# A minibinder for a tyrosine-rich site on a transglycosylase SLT domain

Tyrosine offers a binding partner both a flat ring to cover and a hydroxyl to pair with. The target, a transglycosylase SLT domain-containing protein from Rhodanobacteraceae, presents several tyrosines on a largely helical surface, mixed with nonpolar and charged residues. How should a 64-residue minibinder meet them? All structures and binding outcomes here are computed, and none is measured.

Target sequence: MNRGYRRHGAIALALGLGVANACPVRADCIDDAARYQHVDPFVLRAIAYHESRMQPATVGRNTNGTLDIGVMGINTVHLPELSGYGIRPAHLRDGCTNAYIGAYYLRRKIDKYGNTWRAVAAYHSETPALGAAYATAIRRVLASWGVLDRPPGGMTPLSR

Starting binder: MERKLSDYSEEERKVIKKLFKKVGVPYTDEALPILGILIHMVLSGNIEMPKEDKKILKKIMERY

Computed backbone of the complex, before any changes:
């Protein structure tokens, strides 16, 4: 069974011992979501790792009273828009659905700000200092994996 | 890269239209960026659709 995130990470969630987070649902669908949205799969993985350590049950609280939900840290500010697409809050707890939503929002930031790390900064916060710190954190995750720095929308644009 | 409904076959467009109608999304090019989320939800069982339609949606996701 291909359950690994890092070169076939194990099923191993039951062991709980800090083994590589090898949830097969997250590994497979993060890359699929990245392809669908034309975003770099390593950048998307790095966001997932930073936001949740790849854990679908993760919930973060922000000082403004909003929550960041799931694998990609989807902020509850997005719920009205998502509801308009038939996406209910409970769907954010599904790791793969969450990854597809995260890829969608990253693509929107890339479309708005360009294929640069400013887009990753804006994924987290439109506040420049908070966004810049976030982008730095994501780049450090890539570096820790031995992955070369890269633009979030990919190195080569798709041909027309 | 912008996707357009005209990029899909007639068979694919019929299923996309059914899916968008089921969730209340306008059948427009502007809605296509969220299609991947919705197809995933169909394939994972969170949105019900007939097996024949699921097969077409799976092929759409395999395209890229």
């Amino acid at each position: 069974m291909n359950r690994g995130y890092r070169r076939h990470g194990a099923i191993a969630l039951a062991l709980g011992l800090g083994v590589a987070n090898a949830c097969p649902v997250r590994a497979d669908c993060i890359d699929d979501a990245a392809r669908y949205q034309h975003v770099d799969p390593f950048v998307l993985r790095a966001i997932a790792y930073h936001e949740s350590r790849m854990q679908p049950a993760t919930v973060g609280r922000n000082t403004n009273g909003t929550l960041d939900i799931g694998v990609m840290g989807i902020n509850t500010v997005h719920l009205p828009e998502l509801s308009g697409y038939g996406i209910r809050p409970a769907h954010l707890r599904d790791g793969c659905t969450n990854a597809y939503i995260g890829a969608y929002y990253l693509r929107r930031k890339i479309d708005k700000y360009g294929n640069t790390w400013r887009a990753v900064a804006a994924y987290h916060s439109e506040t420049p200092a908070l966004g810049a710190a976030y982008a730095t954190a994501i780049r450090r995750v890539l570096a820790s994996w031995g992955v070369l720095d890269r633009p979030p929308g990919g190195m080569t644009p798709l041909s027309r | 890269m912008e996707r357009k409904l005209s990029d899909y076959s007639e068979e694919e467009r019929k299923v996309i239209k059914k899916l968008f109608k089921k969730v209340g999304v306008p059948y427009t090019d502007e809605a296509l960026p969220i299609l991947g989320i919705l197809i995933h939800m169909v394939l994972s069982g969170n949105i019900e659709m007939p097996k024949e339609d699921k097969k077409i949606l799976k092929k759409i996701m395999e395209r890229y």

Each variant is built on, and compared with, the best design so far, called the template. Edits always refer to the binder.

## The loop after helix 2 and the chain ends

The first variant combines N46K and L57F. Binder N46 rests on target H91, while L57 has no lasting target contact. Does the binder become less sticky? No, it is predicted to be stickier, and both edits enter the template. K46 forms a salt bridge with target D94, and F57 stays off the target. The charge pair could contribute, but so could an indirect effect of F57.

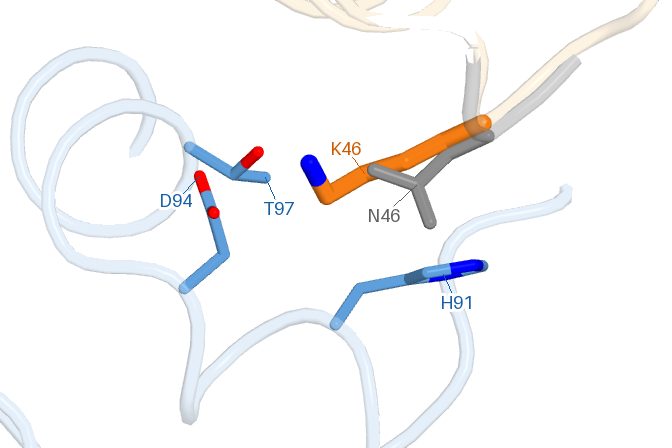
N46K near target H91, D94 and T97, with the old side chain gray, the new one orange and target residues blue. Each close-up shows one of several predicted models, with close polar atoms joined by dashes; the text goes by what most predictions agree on, which may be fewer bonds.

Next come M1T and G36K. Binder M1 lies against target Q37, H38 and R107, and the G36 backbone hydrogen-bonds to target Y36. Is this variant better, worse or the same? Far worse, by prediction. T1 only grazes target H38, while K36 presses on target Y36 and Y100. Lost terminal packing or crowding at the former glycine may be responsible.

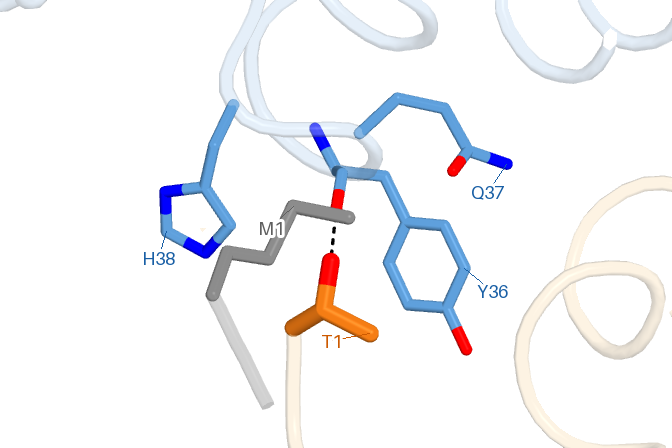
M1T near target Y36, Q37 and H38, with the old binder laid onto the new pose.

R3S and Y64G shorten two residues that touch target Y36; binder R3 also hydrogen-bonds to its backbone, and Y64 also touches target R35. Is the target held more firmly? No, about as firmly in the model, so the template stays. Those contacts vanish, while binder H40 gains a hydrogen bond to target T97. These terminal side chains appear dispensable.

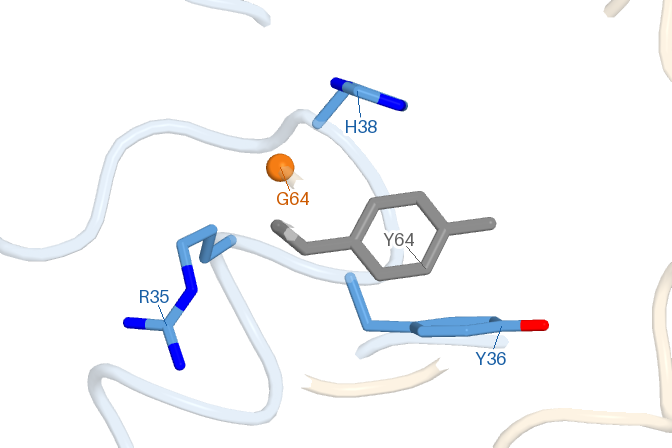
Y64G beside target R35, Y36 and H38.

## Helix 3 and the central helix

M61H replaces a methionine lying on target Y36 and Y100. Does it make a stronger binder or a weaker one? A stronger one is predicted, and H61 joins the template. It hydrogen-bonds to target D32 and Y100, which suggests that this spot rewards a polar partner. Elsewhere, binder H40 gains a bond to target T97 and binder G36 loses its backbone bond.

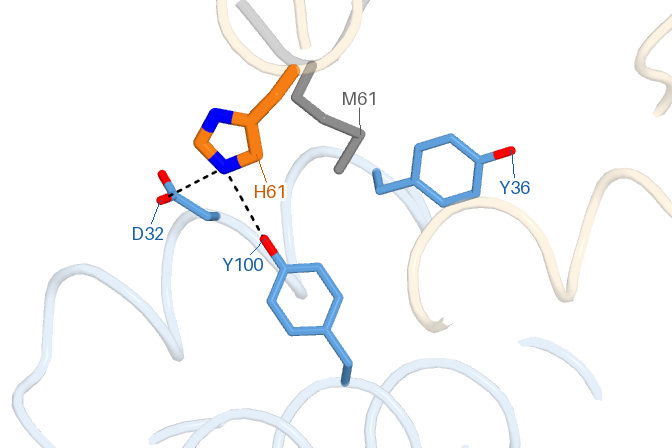
M61H among target D32, Y36 and Y100.

Now take G24Q, L32Y, I37F and K46A together. Binder G24 grazes target G84, the L32 backbone bonds to target Y36, I37 nestles among target I87, Y100, I101 and Y104, and K46 pairs with target D94. Does the set improve or worsen binding? It greatly worsens predicted binding. F37 additionally reaches target Y85 and Y32 leans on target Y36, but the salt bridge and binder R3's bond to the target backbone disappear. An aromatic ring may be too bulky at 37, though four edits share the blame.

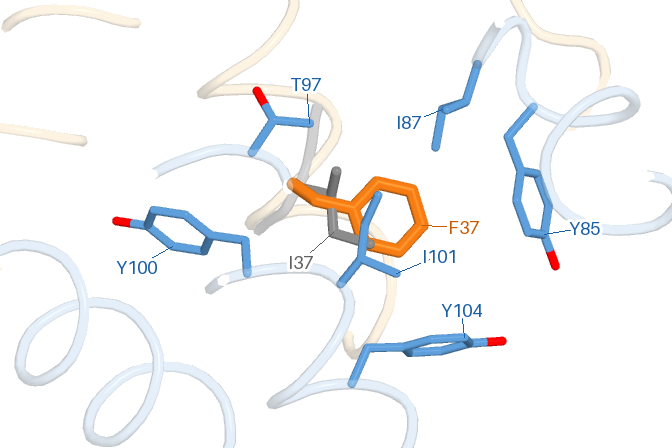
I37F among target Y85, I87, T97, Y100, I101 and Y104.

L35A and M41Q alter a leucine that brushes target Y36 and a methionine that covers target H91 and T97. Is the binder less sticky? Yes, much less in the prediction. Q41 trades that packing for a hydrogen bond to target H91, and binder H40 loses its bond to target T97. Position 41 may need nonpolar bulk, or A35 may support the fold poorly.

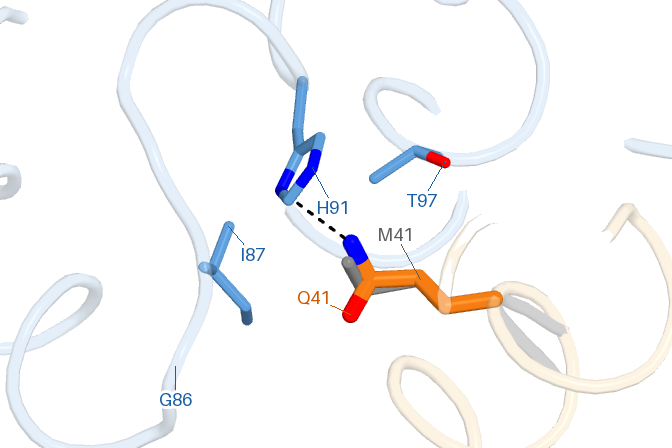
M41Q near target G86, I87, H91 and T97.

## Around the target's tyrosines

Another variant carries V23Y, V25I, K46N and Y64I. Binder V23 and V25 sit by target Y85, K46 pairs with target D94, and Y64 touches target Y36. Is it better, worse or unchanged? The computed result is worse. Y23 packs against target Y85 and G86, and I64 bonds through its backbone to target R35. Yet the salt bridge goes, as do the bonds from binder R3 and L32 to target Y36. No single cause can be separated out.

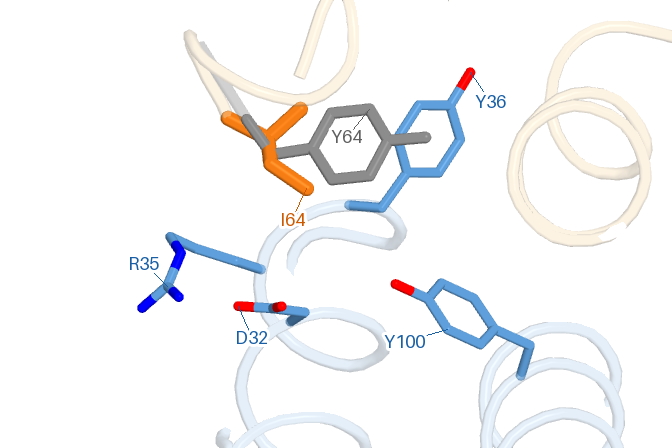
Y64I near target D32, R35, Y36 and Y100.

M41L and Y64R change the methionine on target H91 and T97 and the tyrosine on target Y36. Is the grip firmer? No, it is predicted to be similar, and neither edit is kept. L41 still covers target H91 and R64 bonds to the target Y36 backbone, although binder R3, L32 and P33 lose hydrogen bonds. Leucine plausibly preserves enough nonpolar surface at 41.

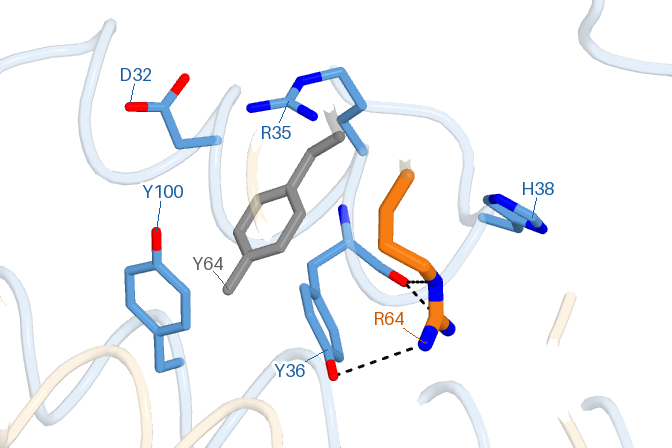
Y64R near target D32, R35, Y36, H38 and Y100.

P33Q replaces a proline that touches target Y104 and bonds through its backbone to target Q37. Is this a stronger binder or a weaker one? A weaker one, the model says. Q33 hydrogen-bonds to target Y85, but the backbone bond goes, along with bonds from binder L32 to target Y36 and binder H61 to target D32. Proline's rigid ring may help position the start of helix 2.

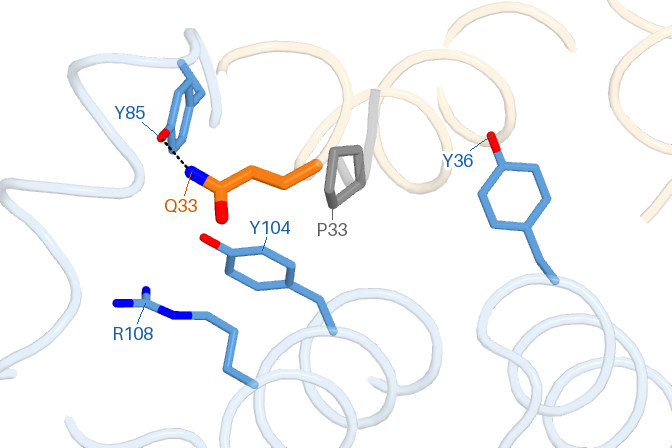
P33Q near target Y36, Y85, Y104 and R108.

Y8M and I37Y alter a tyrosine that skims target Y36 and the isoleucine amid target I87, Y100, I101 and Y104. Do they improve or worsen binding? Predicted binding worsens sharply. M8 has no lasting contact, Y37 reaches target T97 but leaves Y104, and binder H40 and H61 each lose a hydrogen bond. As with phenylalanine, a ring probably fits poorly here, though again it is not tested alone.

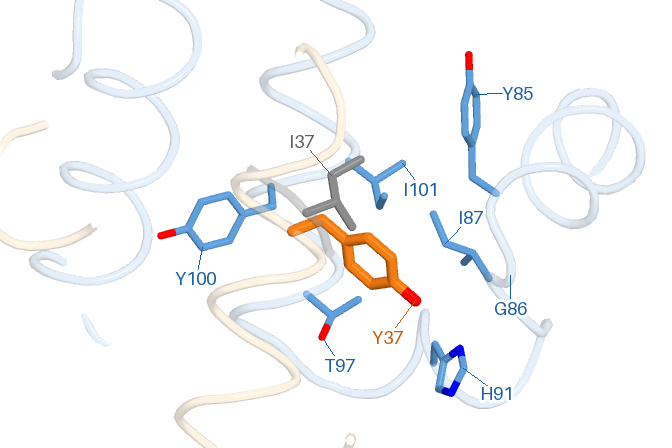
I37Y among target Y85, G86, I87, H91, T97, Y100 and I101.

## The flanks of the interface

Consider A31M, M49L, K55E and H61K. Of these binder positions, only H61 steadily engages the target, at D32 and Y100. Does the binder become less sticky? No, it is expected to be stickier, and all four edits enter the template. K61 forms a salt bridge with target D32, M31 brushes target Y85, and binder R3 gains a bond to target H38. L49 and E55 stay clear of the target. Charge pairing is a plausible explanation, but its share is unknown.

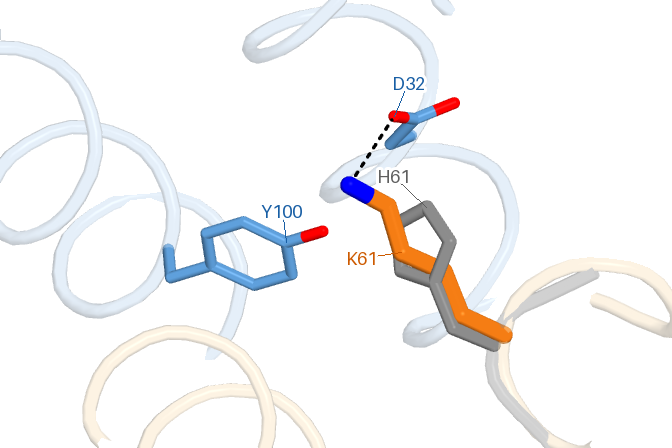
H61K beside target D32 and Y100.

R3K and V25I change an arginine that engages target Y36 and H38 and a valine on target Y85. Is the variant better, worse or the same? About the same by prediction, so the template stands. K3 keeps the contacts with target Y36 but loses H38, and I25 still meets target Y85. Both swaps conserve the side chain's character, which may explain the tolerance.

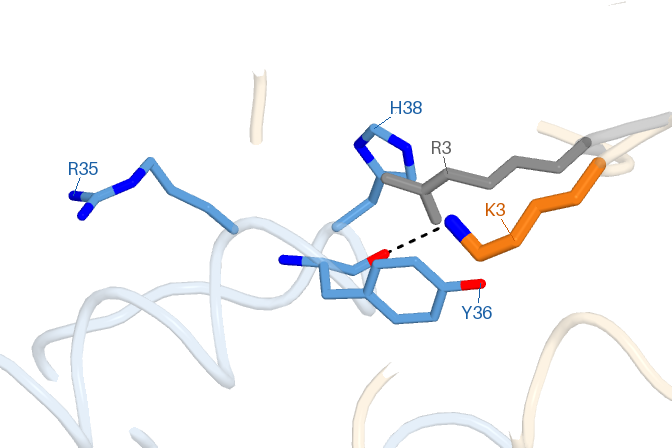
R3K near target R35, Y36 and H38.

G36L and K46G alter the glycine close to target Y36 and Y100 and the lysine on target H91 and D94. Is the target bound more firmly? No, less firmly in the model. L36 packs on both tyrosines, the salt bridge to target D94 goes, and binder M41 loses its contact with target T97. As with K36, added bulk may keep the helix from settling, though G46 could also matter.

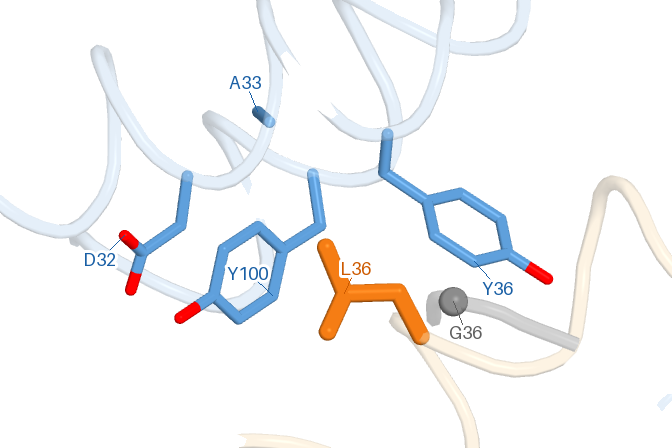
G36L near target D32, A33, Y36 and Y100.

## Along helix 2 and its following loop

L32I and L38A change a leucine whose backbone bonds to target Y36 and another that grazes target Y85. Is the result stronger or weaker? It is predicted to be far weaker, and no reliable bound arrangement emerges. The old contacts are too modest to explain this; the leucines may instead support the binder's own fold.

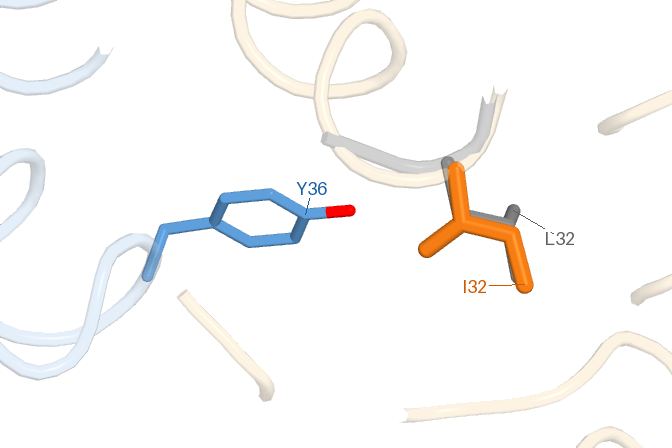
L32I beside target Y36, with the variant laid onto the earlier design's pose.

Take M1S, P33S, H40Q and Y64V. Binder M1 touches target H38, P33 meets target Q37 and Y104, H40 spans target C96, T97 and Y100, and Y64 lies on target R35 and Y36. Does binding improve or worsen? It worsens greatly in the prediction. S33 and V64 keep their partners, but S1 leaves target H38 and Q40 loses both packing and a hydrogen bond at target T97. Losing the histidine ring or proline's rigidity may be costly, though neither is isolated.

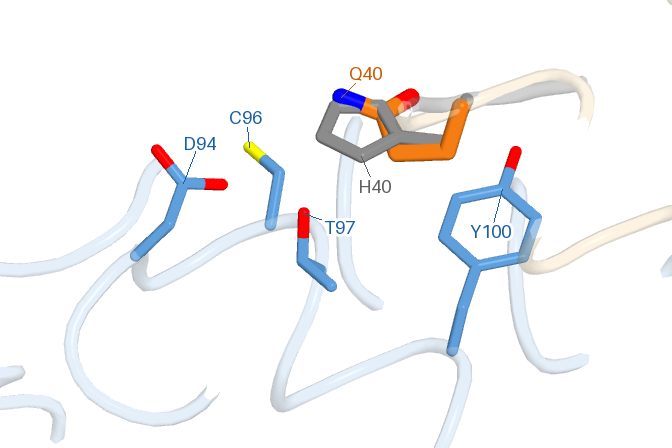
H40Q near target D94, C96, T97 and Y100.

M41K changes the methionine lying across target I87, H91 and T97. Is the binder less sticky? Yes, it is predicted to be far less so, with no trustworthy bound pose. Burying a charge here is probably expensive, consistent with the tolerated leucine variant and the poor glutamine one.

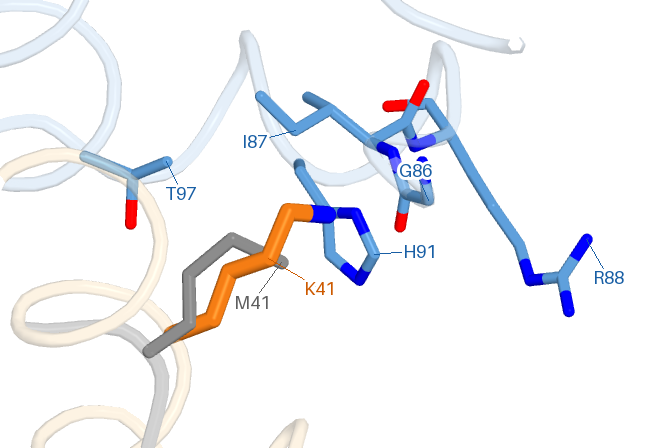
M41K near target G86, I87, R88, H91 and T97, with the variant laid onto the earlier design's pose.

K46S replaces the lysine that touches target H91 and pairs with D94. Is it better, worse or the same? Predicted binding is about the same, and the template stays. S46 only brushes target H91, so the salt bridge appears dispensable. This cautions against crediting it for the first gain or blaming its loss for other declines.

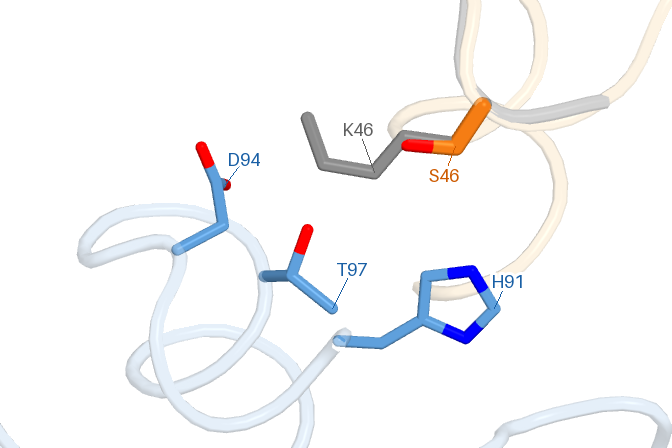
K46S near target H91, D94 and T97.

## What this target wants from a binder

The best design carries A31M, N46K, M49L, K55E, L57F and M61K. It is predicted to bind far better than the start, with a confidently modelled interface.

Final binder: MERKLSDYSEEERKVIKKLFKKVGVPYTDEMLPILGILIHMVLSGKIELPKEDKEIFKKIKERY

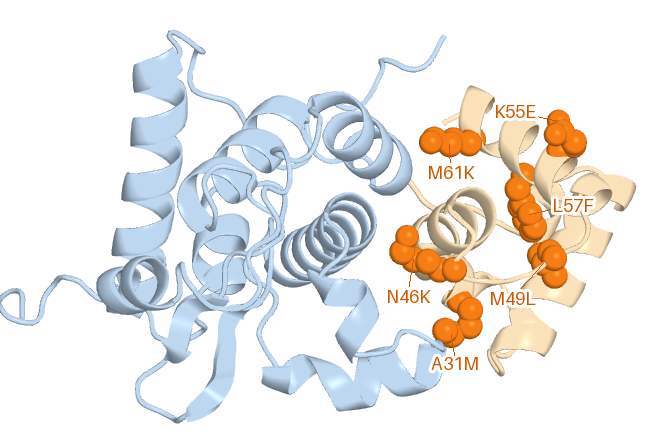
The final complex, with the target pale blue, the binder pale orange and side chains that differ from the start as orange spheres.

The predictions favor a closely fitting helix 2. Binder P33 and I34 meet target Y104, I37 sits among target I87, Y100, I101 and Y104, and H40 covers target C96, T97 and Y100. Binder position 41 needs a nonpolar side chain, such as methionine or leucine, by target H91. At binder position 61, they favor a partner for target D32: histidine helps on its own, and lysine appears in the best design. Binder positions 3, 46 and 64 tolerate change.

The clearest edits to avoid are lysine at 41 and glutamine at 33. Combined edits also argue against aromatic rings at 37, bulk at 36, and replacing H40 or the leucines of helix 2. Extra contacts do not reliably improve predicted binding, especially when they disturb the ones already in place.